# Tuning a minibinder against a Lachnospiraceae HMA domain

A methionine in a loop, just ahead of a pair of cysteines, marked the binding site on this HMA domain-containing protein from Lachnospiraceae. The sequence shown may be just one domain of the protein, and the binder was a helical miniprotein of 92 residues.

Target: MVSDSGDITFHKGDKLHIVIDGMMCGMCESHIKDAIRKAVPEAKDVTASHESGEAGFTMAEEENREVLIGKLHAAIDPLGYRIIGDIGVKH

Starting binder: SAEAEAERILRLARYHLASLYEEGASLEDAREMSRALVRYIREFLRRNPSRRLRRRLFRRLREIIDELAREYGESELERVIREAFADLLRED

Folding the sequences together gives this model.
């Protein structure tokens, strides 16, 4: 589950959760993980599952919420995936 | 809109089919990806039952498959991709 804390900053250690439409197999998982690493080179524990349609990673450094979300969209949307709902911190 | 979603799906298909060639995917992986794309497209068409949209989408998919096959020249990957899409595209 993704929650929006209302913070303008993602903090070091935050576990971000992304729901994605269009992730259908293992290659899609690899492509999503690569896109995340391209957008956030310092991201830790990058995951993607086509079975759940969910991807995630842990913030290694703080970053502005809107800037980070923009980078994720810029890396993922051109591949034809669709990010569903808000990107946010997961507990 | 259905038209905007179809354009997104075509980007998804082009990207992933191109990546099969570019990454030198195994025939097994190519088959899996191609079949997954077909399933995704069938679900979209079920949700958006328009013959005009379907004909346009199938024409664009054929073009993508043909263009990538010409660009990369990988006959085994081409065969696997075309086999996976054959039933879908024949229905038009």
């Amino acid at each position: 589950m993704v929650s929006d804390s209302g913070d303008i900053t993602f903090h070091k250690g935050d576990k971000l959760h992304i729901v994605i439409d269009g992730m259908m197999c293992g290659m899609c998982e690899s492509h999503i993980k690569d896109a995340i690493r391209k957008a956030v080179p310092e991201a830790k524990d990058v995951t993607a599952s086509h079975e759940s349609g969910e991807a995630g990673f842990t913030m290694a450094e703080e970053e502005n919420r809107e800037v980070l979300i923009g980078k994720l969209h810029a890396a993922i949307d051109p591949l034809g995936y669709r990010i569903i709902g808000d990107i946010g911190v997961k507990h | 809109s259905a038209e905007a979603e179809a354009e997104r799906i075509l980007r998804l298909a082009r990207y992933h089919l191109a990546s099969l060639y570019e990454e030198g995917a195994s025939l097994e992986d190519a088959r899996e990806m191609s079949r997954a794309l077909v399933r995704y497209i069938r679900e979209f068409l079920r949700r958006n039952p328009s013959r005009r949209l379907r004909r346009r989408l199938f024409r664009r998919l054929r073009e993508i498959i043909d263009e990538l096959a010409r660009e990369y020249g990988e006959s085994e990957l081409e065969r696997v991709i075309r086999e996976a899409f054959a039933d879908l595209l024949r229905e038009d």

That methionine was the target's Met24, in a loop with Asp21, Gly22 and Cys25. The adjoining helix presented Met27, Cys28 and His31, and a second stretch of the target, from Asp77 to Arg82, completed the site. The binder faced this surface with its first two helices.

A script chose the mutations, and each mutant was built from the best design up to that point, the current lead, and compared with it. All structures and outcomes here were predicted by computer, and none was measured in a lab.

## Ala36Gly

Computed binding went up with Ala36Gly. In the binder's second helix, alanine had rested against target Met24, whereas glycine only grazed it. Losing a methyl group may have let the helix settle more comfortably beside the methionine, despite glycine's usual cost to helix stability. This mutant became the current lead.

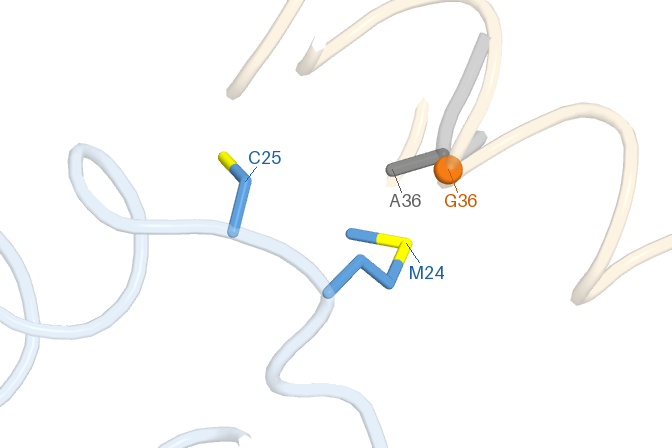
Ala36Gly beside target Met24 and Cys25, with the old side chain in gray, the new one in orange and target residues in blue. Dashes in these pictures mark polar contacts in a single prediction; the discussion ignores those that don't recur across predictions.

## Asp29Glu/Leu88Phe

The pair Asp29Glu/Leu88Phe was predicted to be tolerated, with no gain. Either acid at position 29, in the second helix, only brushed target Met27, and position 88, in the fourth, had no lasting contact with the target. Binder Leu12 picked up target Gly22, but the lead stayed as it was.

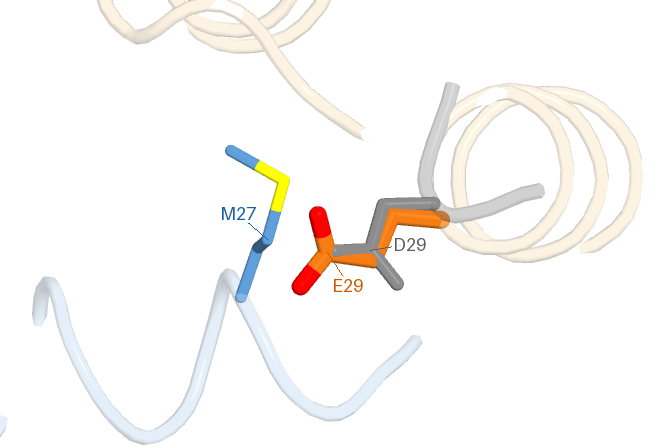
Asp29Glu near target Met27.

## Glu5Asp

Glu5Asp left computed binding about level and was not kept. Near the start of the first helix, glutamate had hardly reached target Arg82, while aspartate formed a salt bridge with it. Exposed ion pairs compete with water, which may be why this one added so little.

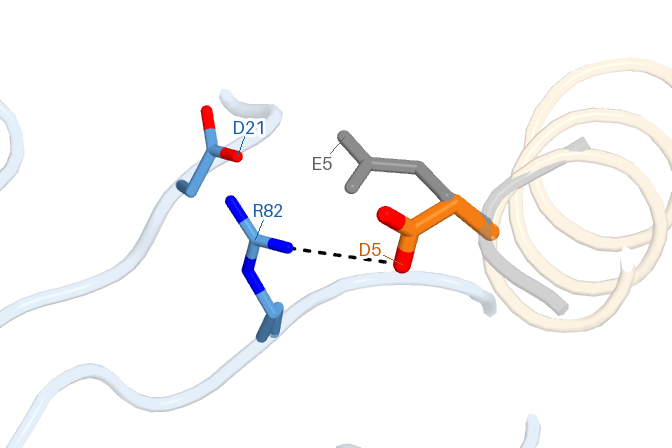
Glu5Asp with target Asp21 and Arg82.

## His16Ile

His16Ile was predicted to be advantageous. In the middle of the first helix, histidine had leaned on target Tyr81 and hydrogen-bonded to it. Isoleucine only skimmed target Met24, Cys28 and Tyr81, while binder Tyr15 gained contact with Tyr81. Removing the ring may have been worth more than its hydrogen bond. The mutation joined Gly36 in the lead.

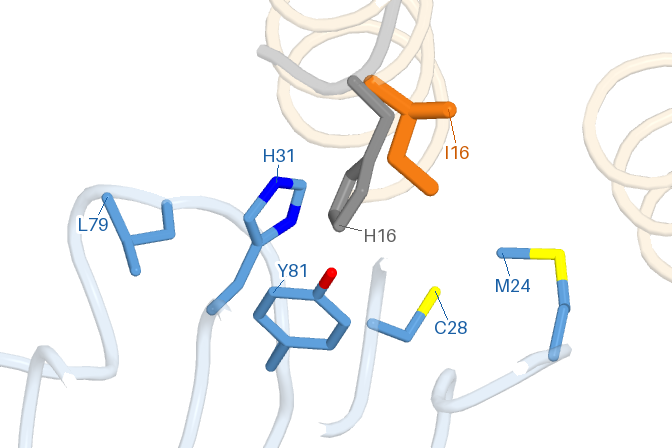
His16Ile among target Met24, Cys28, His31, Leu79 and Tyr81.

## Leu12Tyr/Tyr15Ser

With Leu12Tyr/Tyr15Ser, computed binding went down sharply, and the binder could no longer be placed reliably. On the first helix, Leu12 had nestled against target Met24, Gly80 and Tyr81, and Tyr15 against target His31, Leu79 and Tyr81. Crowding at position 12, loss of the ring at 15, or both could have been responsible. The pair was discarded.

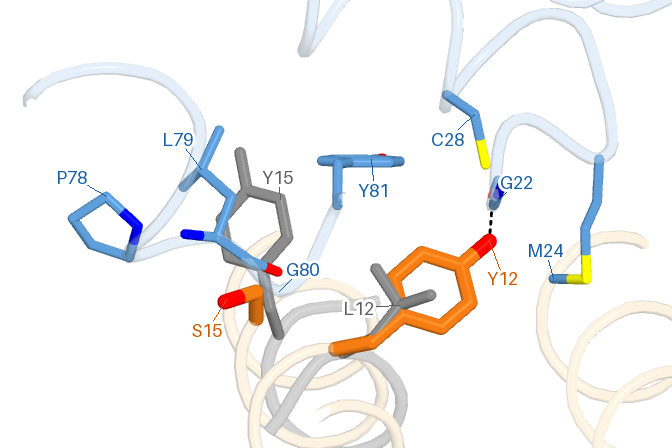
Leu12Tyr/Tyr15Ser facing target Met24, Leu79, Gly80 and Tyr81.

## Met33Leu

Met33Leu was predicted to be tolerated, leaving the lead unchanged. From the second helix, methionine had covered target Cys25, Met27 and Cys28. The shorter leucine no longer reached Cys28, but staying hydrophobic against Cys25 and Met27 appeared to be enough.

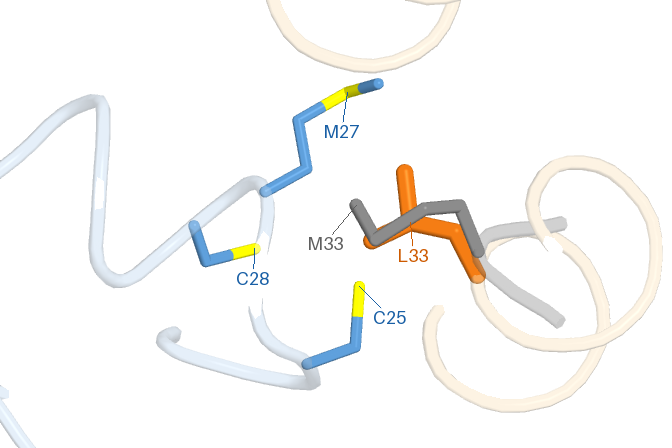
Met33Leu against target Cys25, Met27 and Cys28.

## Ser19Pro/Met33Phe

The combination Ser19Pro/Met33Phe was predicted to be severely damaging and was dropped. In the first helix, Ser19 had lightly touched target Met27 and His31, and proline pressed against Met27. Phe33 kept target Cys25 and Met27 but lost Cys28. Binder Ile16 gained Cys28, while binder Glu23 lost its hydrogen bond to His31. Proline breaks a helix's backbone hydrogen bonding, making it a plausible culprit, though the bulky phenylalanine could not be ruled out.

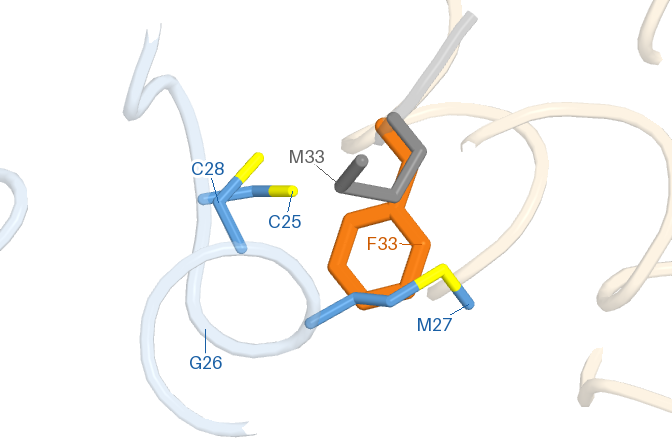
Met33Phe beside target Cys25, Gly26, Met27 and Cys28.

## Arg8His

Computed binding went down steeply for Arg8His, which was also rejected. From the first helix, arginine had formed a salt bridge with target Asp21, hydrogen-bonded to the backbone of target Gly80, and lain along Gly80 and Arg82, despite the latter's like charge. With histidine, no dependable binding position emerged. Short and mostly uncharged, it probably could not bridge the two target loops.

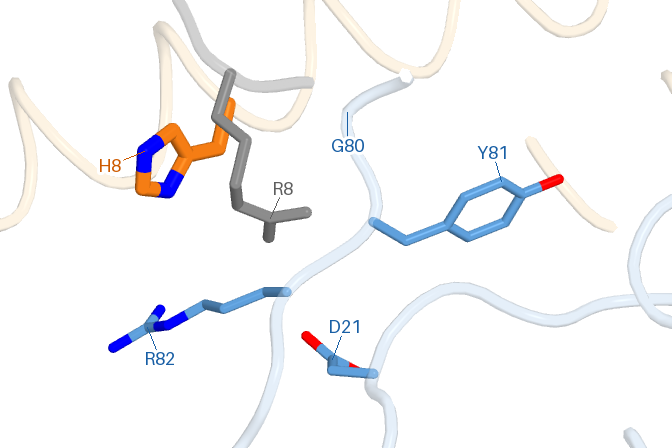
Arg8His near target Asp21, Gly80, Tyr81 and Arg82.

## Tyr40Met

Tyr40Met was predicted to be damaging, so tyrosine stayed. Its ring, on the second helix, had lain across target Asp21, Gly22 and Met24, with a hydrogen bond to Asp21. Methionine held no consistent contact with the target. A flat ring with a polar tip seemed better suited to this loop than a flexible, greasy chain.

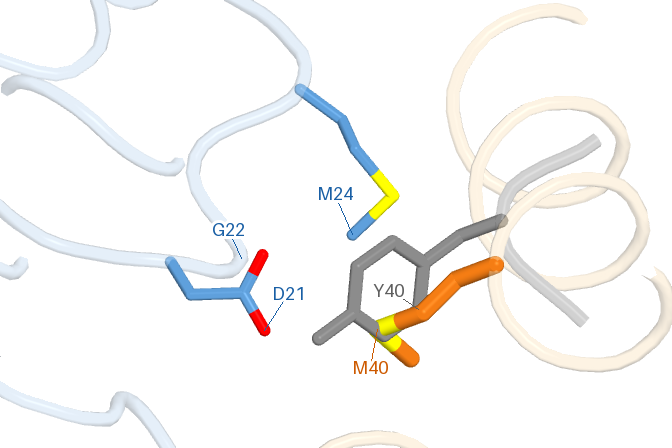
Tyr40Met opposite target Asp21, Gly22 and Met24.

## Leu37Ile

Leu37Ile sent computed binding down and was set aside. Both residues reached target Met24 from the second helix, and binder Leu12 even gained target Gly22, so the contacts did not explain the loss. Isoleucine branches close to the backbone, which may have fitted this helical position poorly.

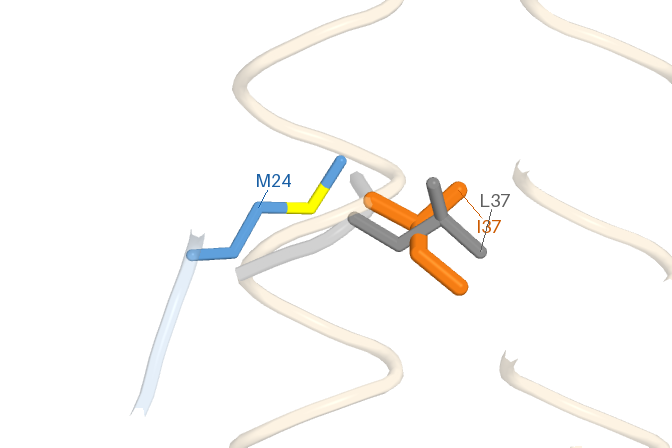
Leu37Ile next to target Met24.

## Ile16Trp

The prediction for Ile16Trp was heavily damaging, and the lead kept isoleucine. Tryptophan turned glancing contacts with target Met24, Cys28 and Tyr81 into close ones and added a hydrogen bond to Tyr81. However, binder Met33 lost its hold on Cys28. The large ring may have wedged into a space too small for it, a reminder that extra contacts need not mean a better fit.

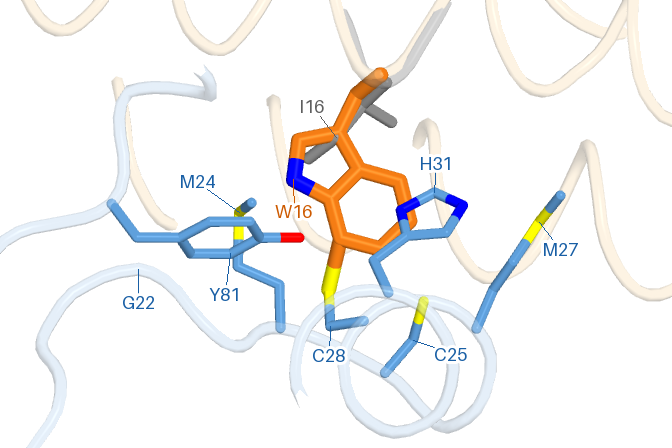
Ile16Trp surrounded by target Met24, Cys28, His31 and Tyr81.

## Leu37His

Computed binding held steady with Leu37His, which was not adopted. Histidine lay against target Met24 as leucine had, and binder Leu12 again gained target Gly22. Since a polar ring served where isoleucine had not, shape may have mattered more here than hydrophobicity.

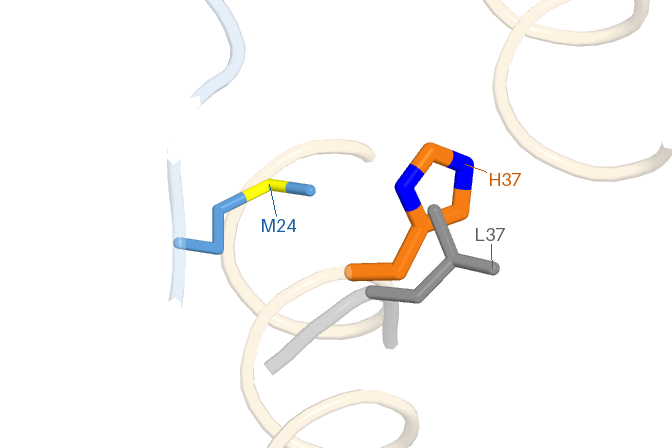
Leu37His next to target Met24.

## Ile16Ser/Leu88Phe

For Ile16Ser/Leu88Phe, computed binding went up. Of isoleucine's light contacts, serine retained only a brush with target Met24, and Phe88 stayed out of the interface. Elsewhere on the binder, Glu5 gained a salt bridge to target Arg82, Leu12 reached target Gly22, and Ala25, in a loop, met target Met27, although Tyr15 lost target Tyr81.

A smaller residue at 16 may have let its neighbors seat better, in keeping with the histidine and tryptophan results. Still, neither mutation was tested alone, so the credit belonged to the pair. Both entered the current lead.

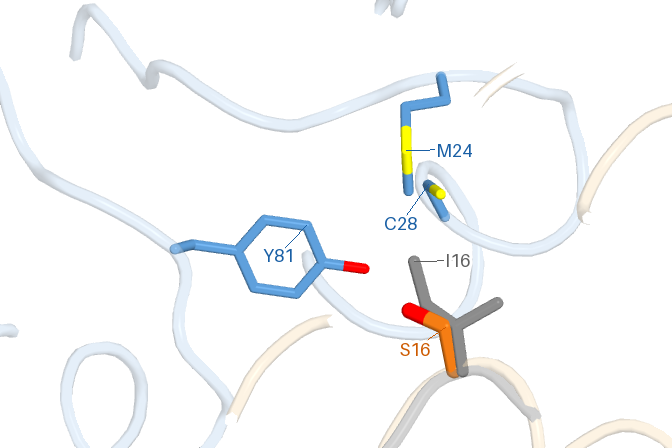
Ile16Ser with target Met24, Cys28 and Tyr81.

## Ser19His

Ser19His was predicted to be damaging and went no further. Serine had sat just within reach of target Met27 and His31, while histidine settled against His31 alone. The larger side chain may have crowded this part of the first helix, though the contacts gave no clear cause.

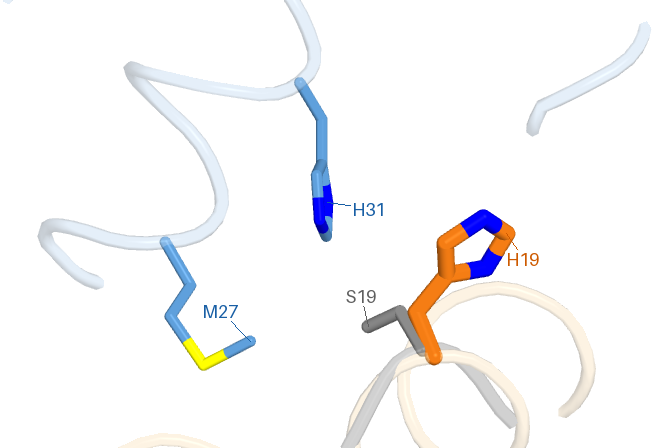
Ser19His facing target Met27 and His31.

## Tyr15Phe

Tyr15Phe made little difference to computed binding, and the lead retained tyrosine. Phenylalanine preserved the contacts with target His31 and Leu79 and added target Tyr81. This suggested that the ring did the work at this first-helix position and the hydroxyl was dispensable.

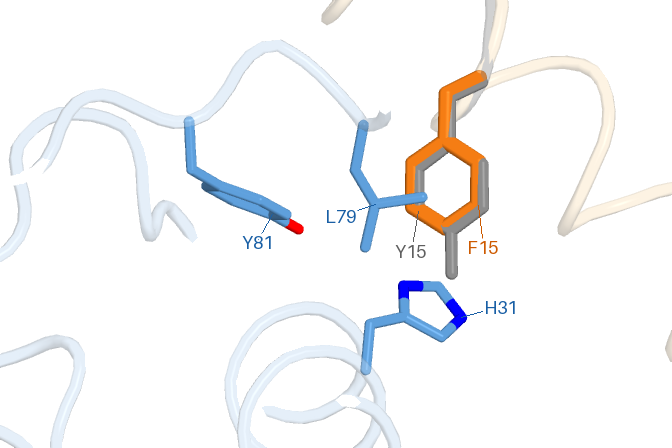
Tyr15Phe among target His31, Leu79 and Tyr81.

## Met33Asn

Computed binding went down with Met33Asn, so methionine remained. Asparagine kept target Cys25 but let go of Met27 and Cys28, and binder Tyr15 regaining target Tyr81 did not compensate. Leucine had managed without Cys28, so the likelier problems were losing Met27 and placing a polar amide against a sulfur-rich, nonpolar patch.

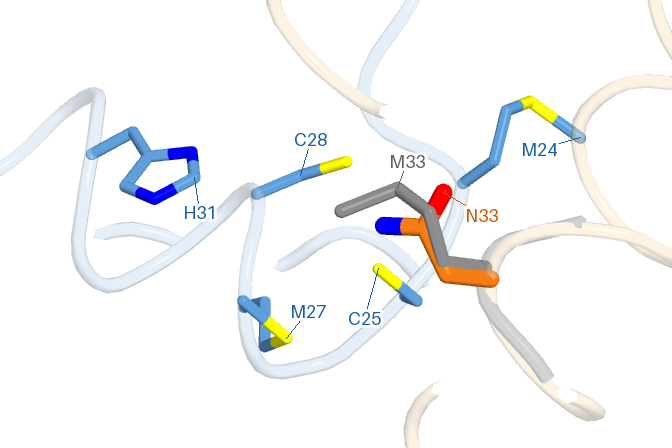
Met33Asn near target Cys25, Met27 and Cys28.

## Gly36Lys

Gly36Lys was predicted to be damaging and was not carried forward. Where glycine had scarcely met target Met24, lysine lay against it and hydrogen-bonded to its backbone. Binder Tyr15 gained target Tyr81 and a hydrogen bond to target His31. Binder Met33, however, traded target Cys28 for Met24, and binder Ala25 lost target Met27. As with alanine, a side chain here seemed to hinder the second helix's fit.

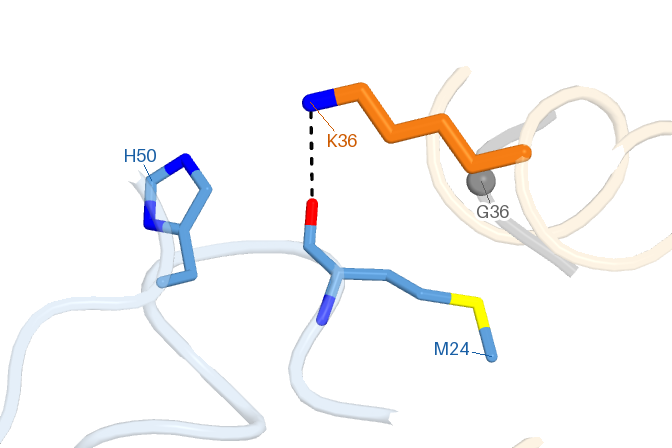
Gly36Lys with target Met24 and His50.

## Arg8Asp/Glu23Met

Arg8Asp/Glu23Met drove computed binding far down and was rejected. Aspartate formed a salt bridge with target Arg82, but arginine's links to target Asp21 and Gly80 disappeared, as did binder Glu5's bridge to Arg82. At the end of the first helix, Met23 gave up glutamate's hydrogen bond to target His31 and most of its contact with target Met27. Binder Ser19 took up a bond to His31, while binder Ala25 lost Met27. The earlier Arg8His result made the missing arginine a likely contributor, but the two effects were not separated.

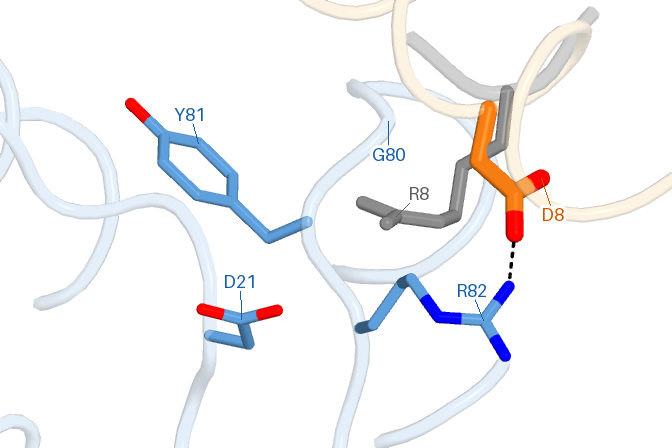
Arg8Asp near target Asp21, Gly80, Tyr81 and Arg82.

## Ala6Met

Ala6Met was predicted to be tolerated, and the lead did not change. Neither side chain at this early first-helix position engaged the target. Binder Glu5 lost its salt bridge to target Arg82 at no evident cost, again suggesting that this ion pair counted for little.

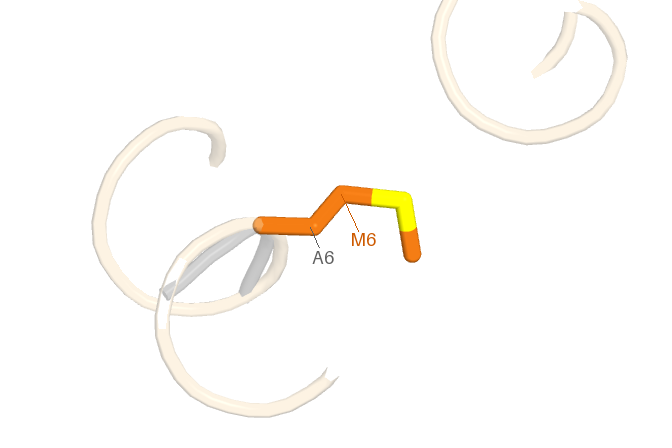
Ala6Met, with no target residue close enough to be drawn.

## The resulting design

The best design carried His16Ser/Ala36Gly/Leu88Phe. Its computed binding was far above that of the starting binder, and its interface was predicted with confidence.

Final binder: SAEAEAERILRLARYSLASLYEEGASLEDAREMSRGLVRYIREFLRRNPSRRLRRRLFRRLREIIDELAREYGESELERVIREAFADFLRED

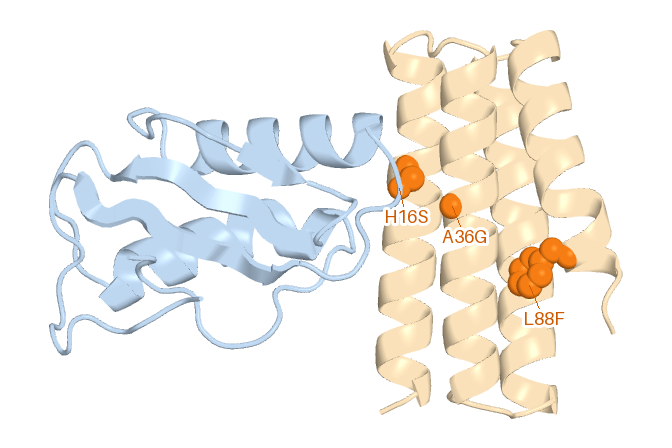
The whole final complex, with the target in pale blue, the binder in pale orange and side chains that differ from the start as orange spheres.

## What this target wanted from a binder

The predictions favored specific polar partners for target Asp21: arginine at binder position 8, also reaching the backbone of target Gly80, and tyrosine at 40, lying over the Met24 loop. Binder Glu23 supplied a hydrogen bond to target His31, though its worth was never tested alone.

Across the nonpolar surface, they favored methionine or leucine at binder position 33 against target Cys25 and Met27, and leucine or histidine at 37 against target Met24. Tyrosine or phenylalanine suited position 15, beside target His31 and Leu79. Binder Leu12 sat against target Met24, Gly80 and Tyr81, and was changed only as part of a pair.

They also favored leaving room near target Met24, Met27 and Cys28, with glycine at binder position 36, serine at 19 and a modest side chain at 16, where serine did best in the company of Phe88. The changes to avoid were bulk at those positions, isoleucine at 37, asparagine at 33, probably proline within the first helix, and losing binder Arg8 or Tyr40. Extra hydrogen bonds and salt bridges did not reliably raise computed binding, and the mutants that did raise it each made an interface side chain smaller.